# Recognizing a charged helical surface: a nanobody against a RelE/ParE toxin

A surface that mixes charged and nonpolar side chains poses an awkward problem: covering its nonpolar patches can also strip water from neighboring charges, which then need new partners. This was the problem at a largely helical site, bordered by a strand, on a type II toxin-antitoxin system RelE/ParE family toxin from Planctomycetales. The binder was a nanobody of 118 residues. All structures and effects on binding were computed, and none was tested by experiment.

Target sequence: MSRRVSLTDRARRQLDDAAEWWSKNRSAEQAERWADLFTQAILDLGESAQRQPRARESKSLPIELRELLFGLGKKPSHRALFAIRPDQVVVYAIRHVSQSDVGIDDL

Starting nanobody: QVQLQESGGGLVQAGGSLRLSCAASGTDVSLYYMGWYRQAPGKERELVAGIKLSGSTNYADSVKSRFTISRDNAKNTVYLQMNSLKPEDTAVYYCAAGPPVRRRPSYWGQGTQVTVSS

Residues are numbered sequentially along each chain, without an antibody numbering scheme. A script chose the substitutions, all in the binder, and each variant was built on and compared with the incumbent, the best design up to that point.

## 1. p.Asp28Phe

The first variant exchanged a CDR1 carboxylate for an aromatic ring. The starting nanobody could not be placed reliably on the target, so its Asp28 had no assignable partner. The binder with p.Asp28Phe was predicted to underperform the incumbent. Its placement was also uncertain, leaving the decline unexplained.

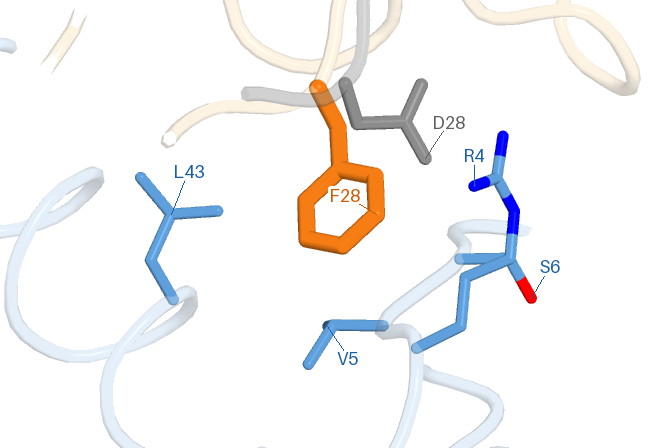
The p.Asp28Phe site near target Arg4, Val5, Ser6 and Leu43, with the old side chain gray, the new one orange and target residues blue. Dashes in these pictures mark polar contacts in a single prediction; the discussion ignores those that don't recur across predictions.

## 2. p.Lys52Ala

This substitution shortened a CDR2 lysine, whose contacts were unknown, to an uncharged methyl group. According to the model, p.Lys52Ala likely diminished binding. No dependable complex emerged to show why, and the lysine stayed.

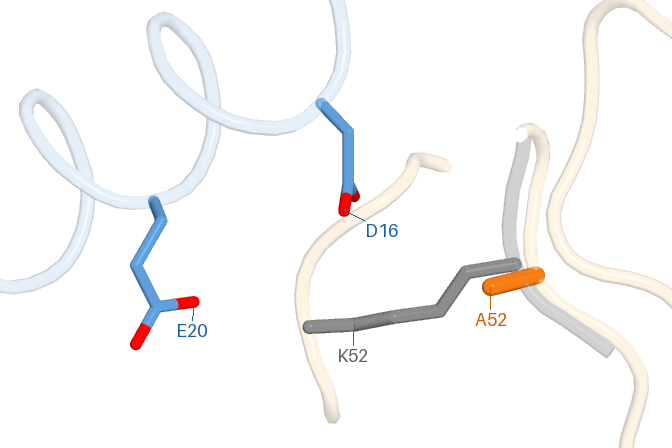
The p.Lys52Ala site beside target Asp16 and Glu20.

## 3. p.Asp28Thr, p.Leu53Asn, p.Ser54Gly and p.Val101Tyr

All three loops changed together, through p.Asp28Thr in CDR1, p.Leu53Asn and p.Ser54Gly in CDR2, and p.Val101Tyr in CDR3. None of the old residues had established contacts. Set against this combination, the incumbent was expected to remain the better binder. The variant's orientation was unresolved, and no single substitution could be blamed.

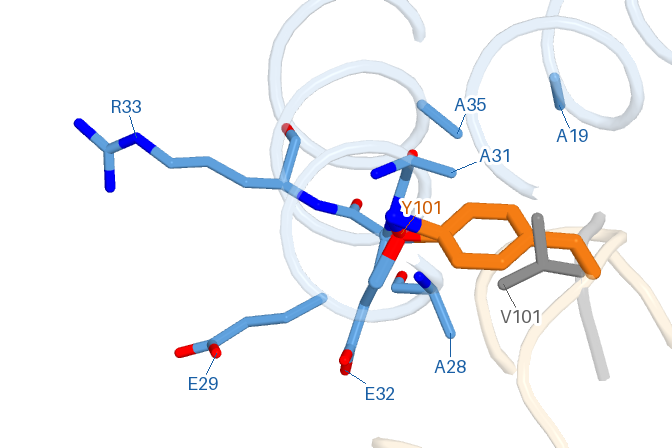
The p.Val101Tyr site amid target residues including Ala19, Ala31, Glu32 and Ala35.

## 4. p.Asp28Tyr

Binder Asp28, still without a known partner, was replaced by tyrosine. In silico, the affinity of the p.Asp28Tyr variant was about level with that of the incumbent, which was retained. Since phenylalanine had fared worse, some polarity may have been useful here, although no trustworthy structure supported that inference.

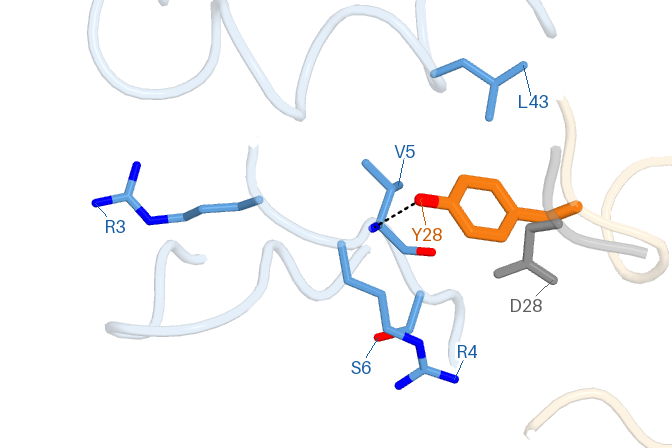
The p.Asp28Tyr site with target Arg3 through Ser6 and Leu43.

## 5. p.Arg103Asn

In CDR3, p.Arg103Asn put a short neutral amide in place of a long cation whose contacts were undefined. The variant's predicted affinity for the target was roughly maintained. It too lacked a credible binding geometry, so the tie said little about the arginine, which was kept.

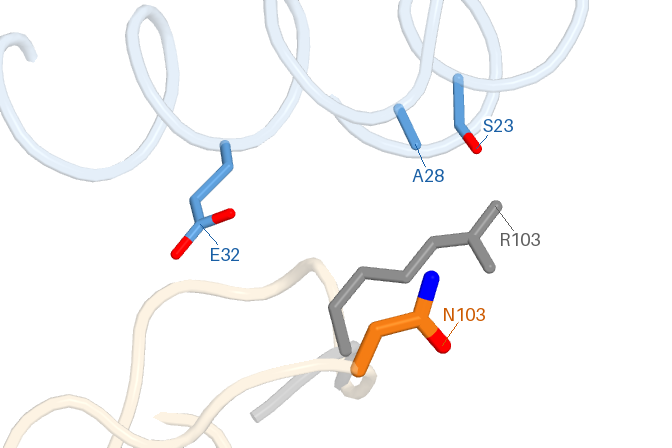
The p.Arg103Asn site near target Ser23, Ala28 and Glu32.

## 6. p.Leu53Pro

Proline restricts the backbone and removes an amide hydrogen. Here it replaced binder Leu53, a CDR2 residue with no assigned contacts. The binder with p.Leu53Pro approximately matched the incumbent in the prediction. Its position on the target remained doubtful, and the starting sequence stood.

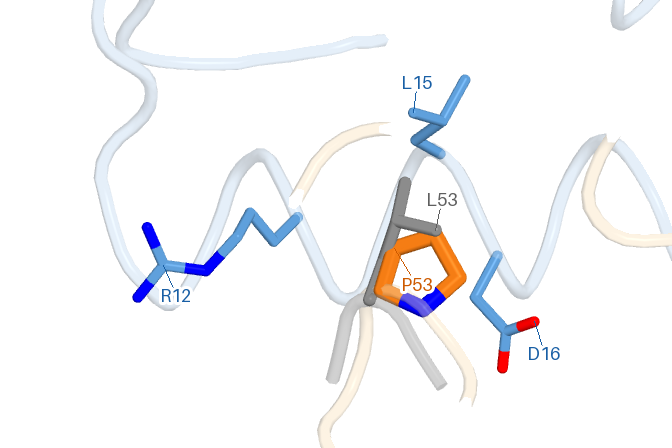
The p.Leu53Pro site beside target Arg12, Leu15 and Asp16.

## 7. p.Ser30Asp

This substitution added a negative charge to CDR1, at a serine whose partners could not be identified. The model indicated that p.Ser30Asp likely enhanced binding, and the variant became the incumbent.

The nanobody now took up a well-defined position, with its Asp30 lying against target Arg12 and forming a salt bridge to it. A charge pair favors particular alignments of two surfaces, and this one plausibly helped to settle the orientation.

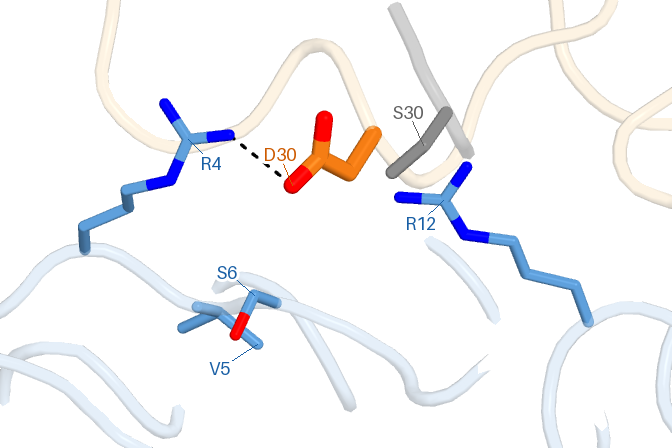
The p.Ser30Asp site with target Arg4, Val5, Ser6 and Arg12.

## 8. p.Val101Ala

Binder Val101 in CDR3 rested against target Ala19 and Ala31, and p.Val101Ala trimmed it to a methyl group. Computed affinity improved over the incumbent, and the substitution was carried forward.

The alanine touched only target Ala31, but binder Tyr33 now packed against target Asp16, and binder Pro100 against target Thr39. Binder Asp30 lost its salt bridge to target Arg12, and binder Leu53 its packing against target Asp16. Removing a branch close to the backbone may have let the loops settle more favorably overall.

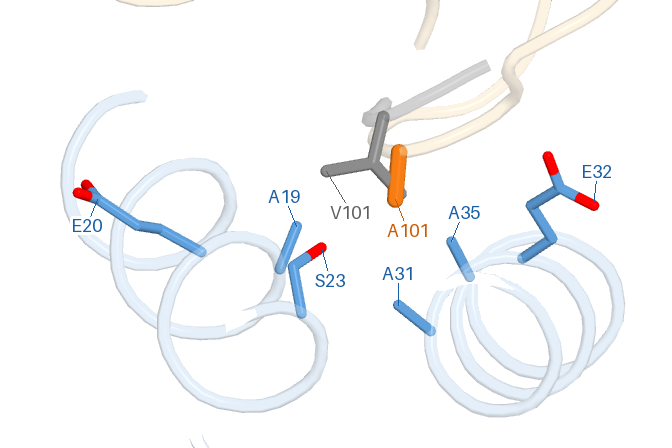
The p.Val101Ala site among target Ala19, Glu20, Ser23, Ala31, Glu32 and Ala35.

## 9. p.Arg102Asn

Binder Arg102 in CDR3 formed a salt bridge with target Asp36. With p.Arg102Asn in the variant, the incumbent was predicted to be the better binder by a wide margin.

The asparagine merely grazed target Glu32. Contacts also shifted in CDR1, where binder Asp30 switched its salt bridge from target Arg4 to Arg12 and binder Leu31 left target Thr39. The likeliest reason for the loss was that asparagine had neither the reach nor the charge to pair with target Asp36.

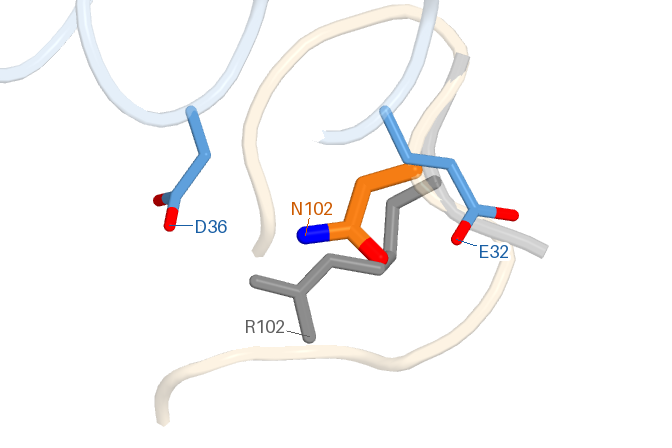
The p.Arg102Asn site beside target Glu32 and Asp36.

## 10. p.Tyr33Ser, p.Leu53Ile, p.Pro100Val and p.Arg104Lys

In CDR1, p.Tyr33Ser removed a phenol that lay against and hydrogen-bonded to target Asp16. In CDR2, p.Leu53Ile altered a residue that touched target Arg12 and Leu15 and shared a backbone hydrogen bond with Asp16. In CDR3, p.Pro100Val replaced a ring resting on target Leu15, Ala35 and Thr39, and p.Arg104Lys an arginine that brushed target Glu32. The variant's modeled affinity decreased, and it was set aside.

Binder Ser33 and Lys104 found no lasting partners. The isoleucine kept the leucine's packing without its hydrogen bond, and the valine met target Leu15 and Ala19. Poorer hydrogen bonding around target Asp16 may have contributed, but the four effects could not be separated.

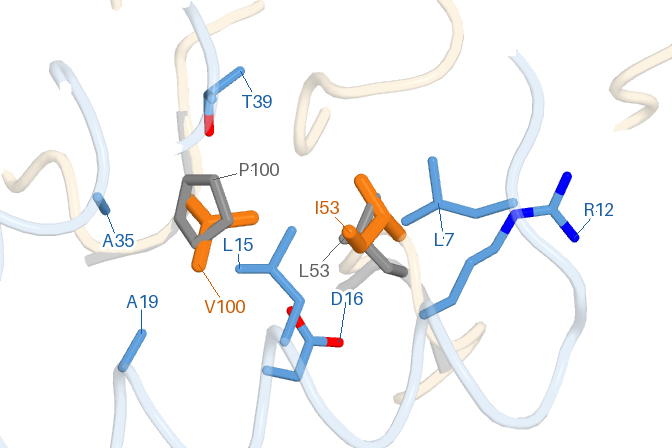
The p.Pro100Val and p.Leu53Ile sites with target residues including Arg12, Leu15, Asp16, Ala19 and Thr39.

## 11. p.Leu31Tyr

Binder Leu31 in CDR1 occupied a largely nonpolar patch formed by target Leu7, Thr39, Ile42 and Leu43. The binder with p.Leu31Tyr was predicted to fall far short of the incumbent. It could no longer be placed reliably, which suggested that a patch suited to leucine could not accept a longer, rigid ring with a polar tip.

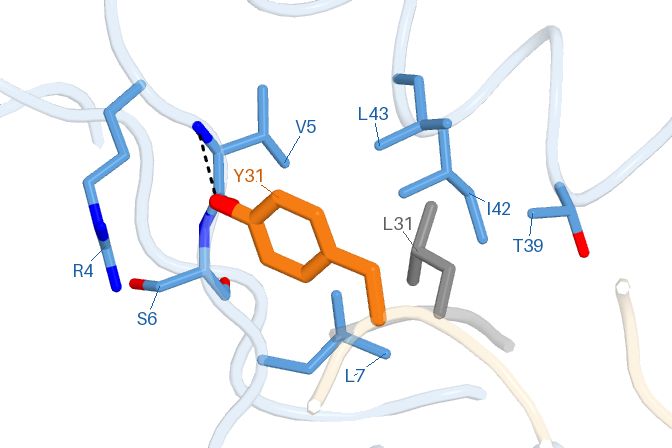
The p.Leu31Tyr site with target residues including Leu7, Thr39, Ile42 and Leu43.

## 12. p.Ser106Leu

Binder Ser106, toward the end of CDR3, made no persistent contact with the target. By the model's account, p.Ser106Leu likely enhanced binding, and this variant became the incumbent.

The leucine did not engage the target either, and binder framework residue Asn73 ceased to pack against target Arg12. These contacts did not explain the gain, though an effect on loop conformation was conceivable.

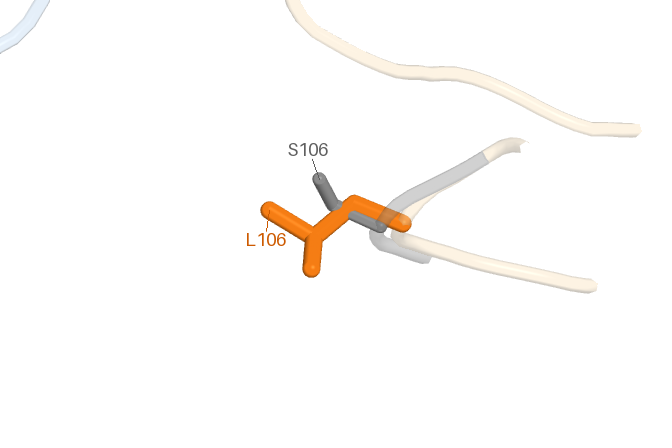
The p.Ser106Leu site, with no target residue close enough to be drawn.

## 13. p.Tyr33Phe

Binder Tyr33 both touched and hydrogen-bonded to target Asp16, and p.Tyr33Phe deleted only its hydroxyl. The substitution was expected to leave the incumbent the better binder, so tyrosine stayed.

The phenylalanine held no stable contact, although binder Pro100 gained one with target Ala19. As with the earlier serine, the link to target Asp16 disappeared. The position apparently needed both a hydrogen-bond donor and enough length to deliver it.

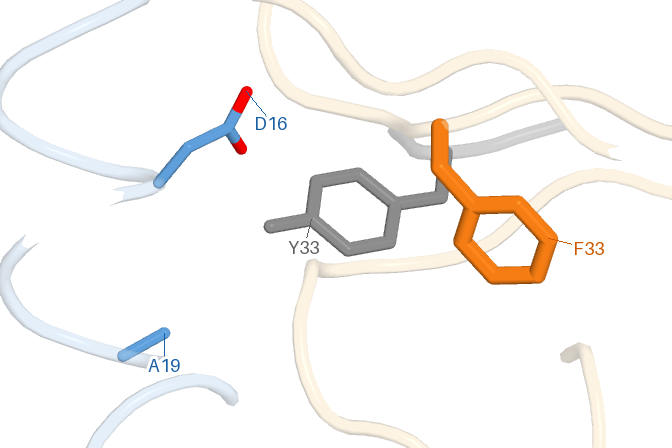
The p.Tyr33Phe site beside target Asp16 and Ala19.

## 14. p.Leu31Ser, p.Ser54Asn, p.Pro99Tyr and p.Arg102Lys

Here p.Leu31Ser removed the leucine from the target's nonpolar patch, and p.Ser54Asn replaced a serine that touched target Arg13 and hydrogen-bonded to Asp16. In CDR3, p.Pro99Tyr and p.Arg102Lys changed residues that met target Asp36 through packing and a salt bridge, respectively. In silico, affinity declined steeply relative to the incumbent.

No convincing complex remained. Loss of the leucine's nonpolar surface was a reasonable suspect, but any of the other substitutions could have contributed.

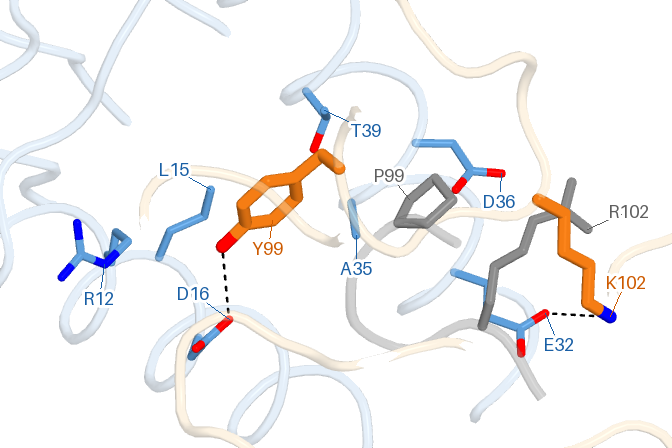
The p.Pro99Tyr and p.Arg102Lys sites with target residues including Glu32, Ala35, Asp36 and Thr39.

## 15. p.Asp28Ser, p.Val29Ile, p.Ser54Ile and p.Ser56Asp

This variant combined p.Asp28Ser and p.Val29Ile in CDR1 with p.Ser54Ile and p.Ser56Asp in CDR2. Binder Asp28 had leaned on target Leu43 and binder Ser54 had engaged target Arg13 and Asp16, while the other two had no regular partners. Predicted affinity increased, and all four substitutions were kept.

Binder Ser28 hydrogen-bonded to the backbone of target Val5. Nearby, binder Asp30 gained packing against target Ser6 and Leu7 and a hydrogen bond to the latter's backbone. Binder Ile54 lay against target Arg12 and Arg13, whereas binder Ile29 and Asp56 remained unengaged. Closer pairing with the target strand and nonpolar contact with the arginines may have outweighed the contacts that CDR2 lost with target Asp16, though no substitution could be credited alone.

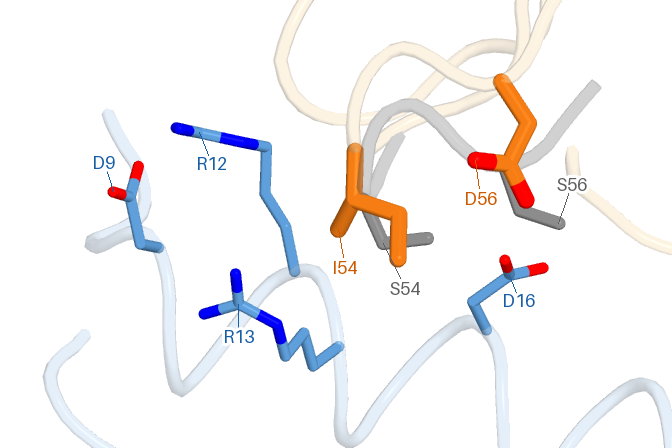
The p.Ser54Ile and p.Ser56Asp sites near target Asp9, Arg12, Arg13 and Asp16.

## 16. p.Ala101Tyr

Binder Ala101, which touched target Ala31, gave way to a large aromatic residue. The binder with p.Ala101Tyr was predicted to outbind the incumbent and took its place.

The tyrosine lay across target Ala19, Glu20 and Ser23. Binder Arg102 gained packing against target Glu32, while binder Pro100 left target Leu15. Alanine's earlier advantage over valine was therefore unlikely to reflect size alone: tyrosine also lacks valine's β-branch, and it probably profited from reaching farther along the helix. Tyrosine had appeared here in the unsuccessful third variant, but on a different background and with other substitutions.

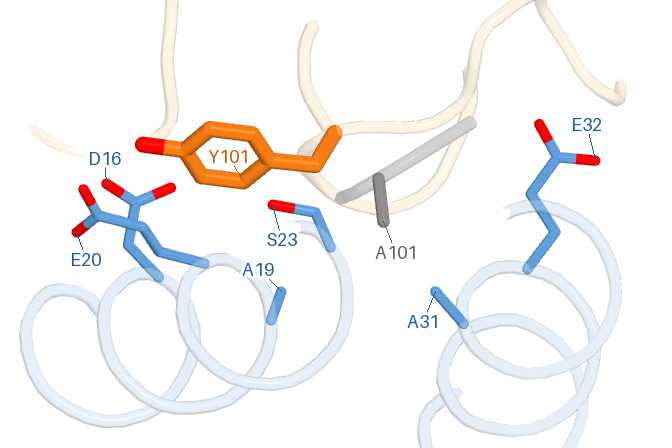
The p.Ala101Tyr site with target residues including Ala19, Glu20, Ser23 and Ala31.

## 17. p.Thr27Leu, p.Leu53Met, p.Ile54Glu and p.Tyr101Lys

In CDR1, p.Thr27Leu changed a residue that skimmed target Leu43. In CDR2, p.Leu53Met and p.Ile54Glu replaced residues that together covered target Arg12, Arg13, Leu15 and Asp16, while p.Tyr101Lys removed the CDR3 ring from target Ala19, Glu20 and Ser23. The model suggested that this set likely diminished binding severely, and it was discarded.

The complex lost its defined geometry, even though both new charges were introduced near opposite charges on the target. Exposed ion pairs may have been poor compensation for fitted packing, but the individual effects were unknown.

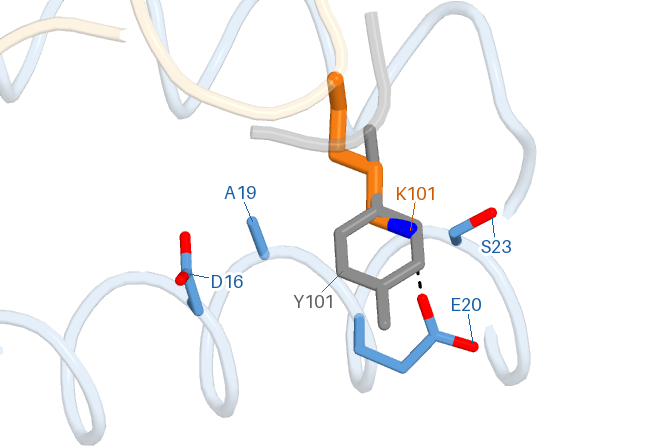
The p.Tyr101Lys site beside target Asp16, Ala19, Glu20 and Ser23.

## 18. p.Pro100Met

Binder Pro100 rested on target Ala19, and p.Pro100Met exchanged its ring for a flexible chain. With that change made, the incumbent was expected to remain much the better binder.

The methionine reached target Ala19, Ala31, Glu32 and Ala35, and binder Tyr32 gained contacts with target Asp36 and Thr39. However, binder Ser28 and Asp30 lost their hydrogen bonds to the target strand. Proline may have held CDR3 in a shape compatible with those CDR1 bonds, so that broader local packing came at a greater cost elsewhere.

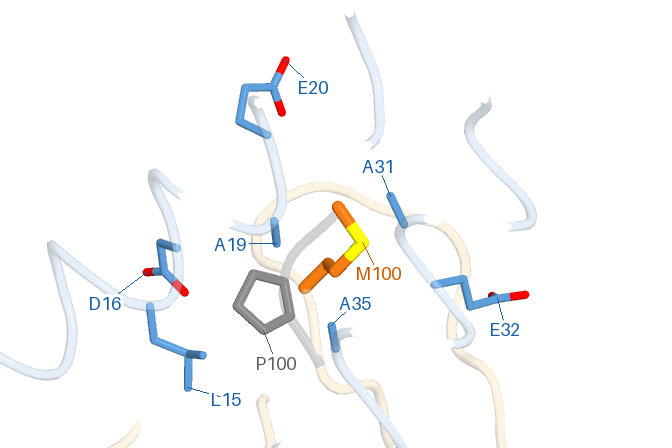
The p.Pro100Met site among target residues including Ala19, Ala31, Glu32 and Ala35.

## 19. p.Tyr101Met

Binder Tyr101 covered target Ala19, Glu20 and Ser23, and p.Tyr101Met replaced its phenol with a thioether chain. Computed affinity declined relative to the incumbent, which kept its place.

The methionine retained target Ala19 and Glu20 but traded Ser23 for Ala31. Binder Pro99 and Arg102 gained packing against target Asp36, while binder Pro100 lost it at target Ala19, and binder Arg103 at target Ala28 and Glu32. A flat, rigid ring probably supported the surrounding loop better.

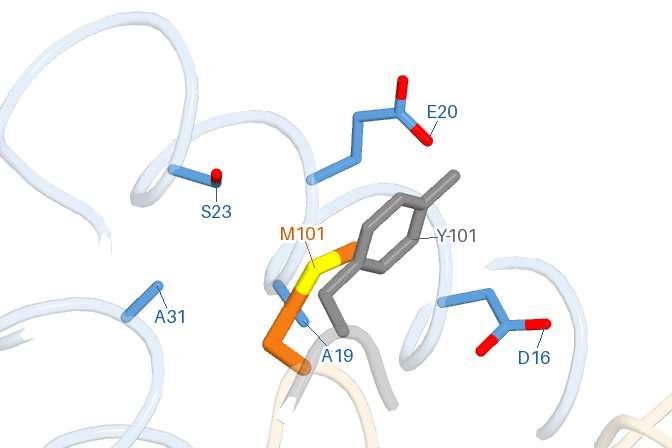
The p.Tyr101Met site with target Asp16, Ala19, Glu20, Ser23 and Ala31.

## What the target favored

The best design was variant 16, which carried p.Asp28Ser, p.Val29Ile, p.Ser30Asp, p.Ser54Ile, p.Ser56Asp, p.Val101Tyr and p.Ser106Leu relative to the start. It was predicted to bind far better than the starting nanobody, through a confidently modeled interface.

Final nanobody: QVQLQESGGGLVQAGGSLRLSCAASGTSIDLYYMGWYRQAPGKERELVAGIKLIGDTNYADSVKSRFTISRDNAKNTVYLQMNSLKPEDTAVYYCAAGPPYRRRPLYWGQGTQVTVSS

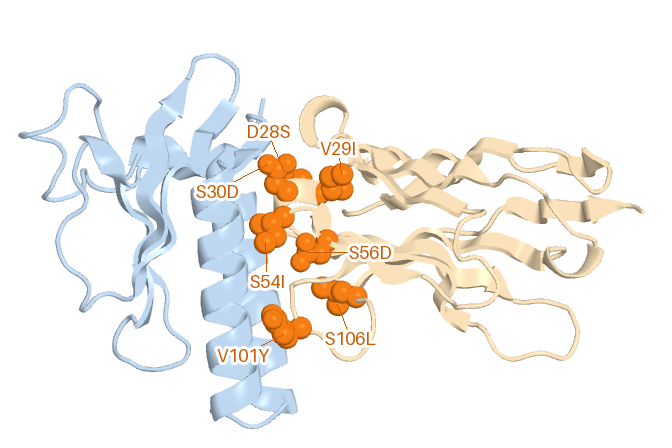
The final complex, with the target pale blue, the binder pale orange and side chains that differ from the start shown as orange spheres.

In CDR1, the predictions favored aspartate at binder position 30, paired with target Arg12 and the backbone of Leu7. They favored leucine at position 31 against target Leu7, Thr39 and Ile42, and tyrosine at position 33 for its hydrogen bond to target Asp16. Binder Ser28 and framework Asn73 added hydrogen bonds along the target strand. In CDR2, the aliphatic Leu53 and Ile54 covered the helix around target Arg12, although binder Ile54, like Ser28, was adopted only as part of a group.

In CDR3, the preferred arrangement was proline at binder positions 99 and 100, an aromatic ring at 101 over target Ala19, Glu20 and Ser23, and arginine at 102 reaching target Asp36. Binder Arg103 paired with target Glu32, but its value was never tested in a well-defined complex. Leucine at binder position 106 was favored without any steady contact.

The predictions argued most clearly against tyrosine at binder position 31, methionine at 100 and a short neutral residue at 102, and more moderately against removing the hydroxyl at 33 or replacing the ring at 101 with methionine. Overall, they favored a binder that gave the target's charges well-placed partners and covered its nonpolar patches without disturbing the hydrogen bonds to its strand.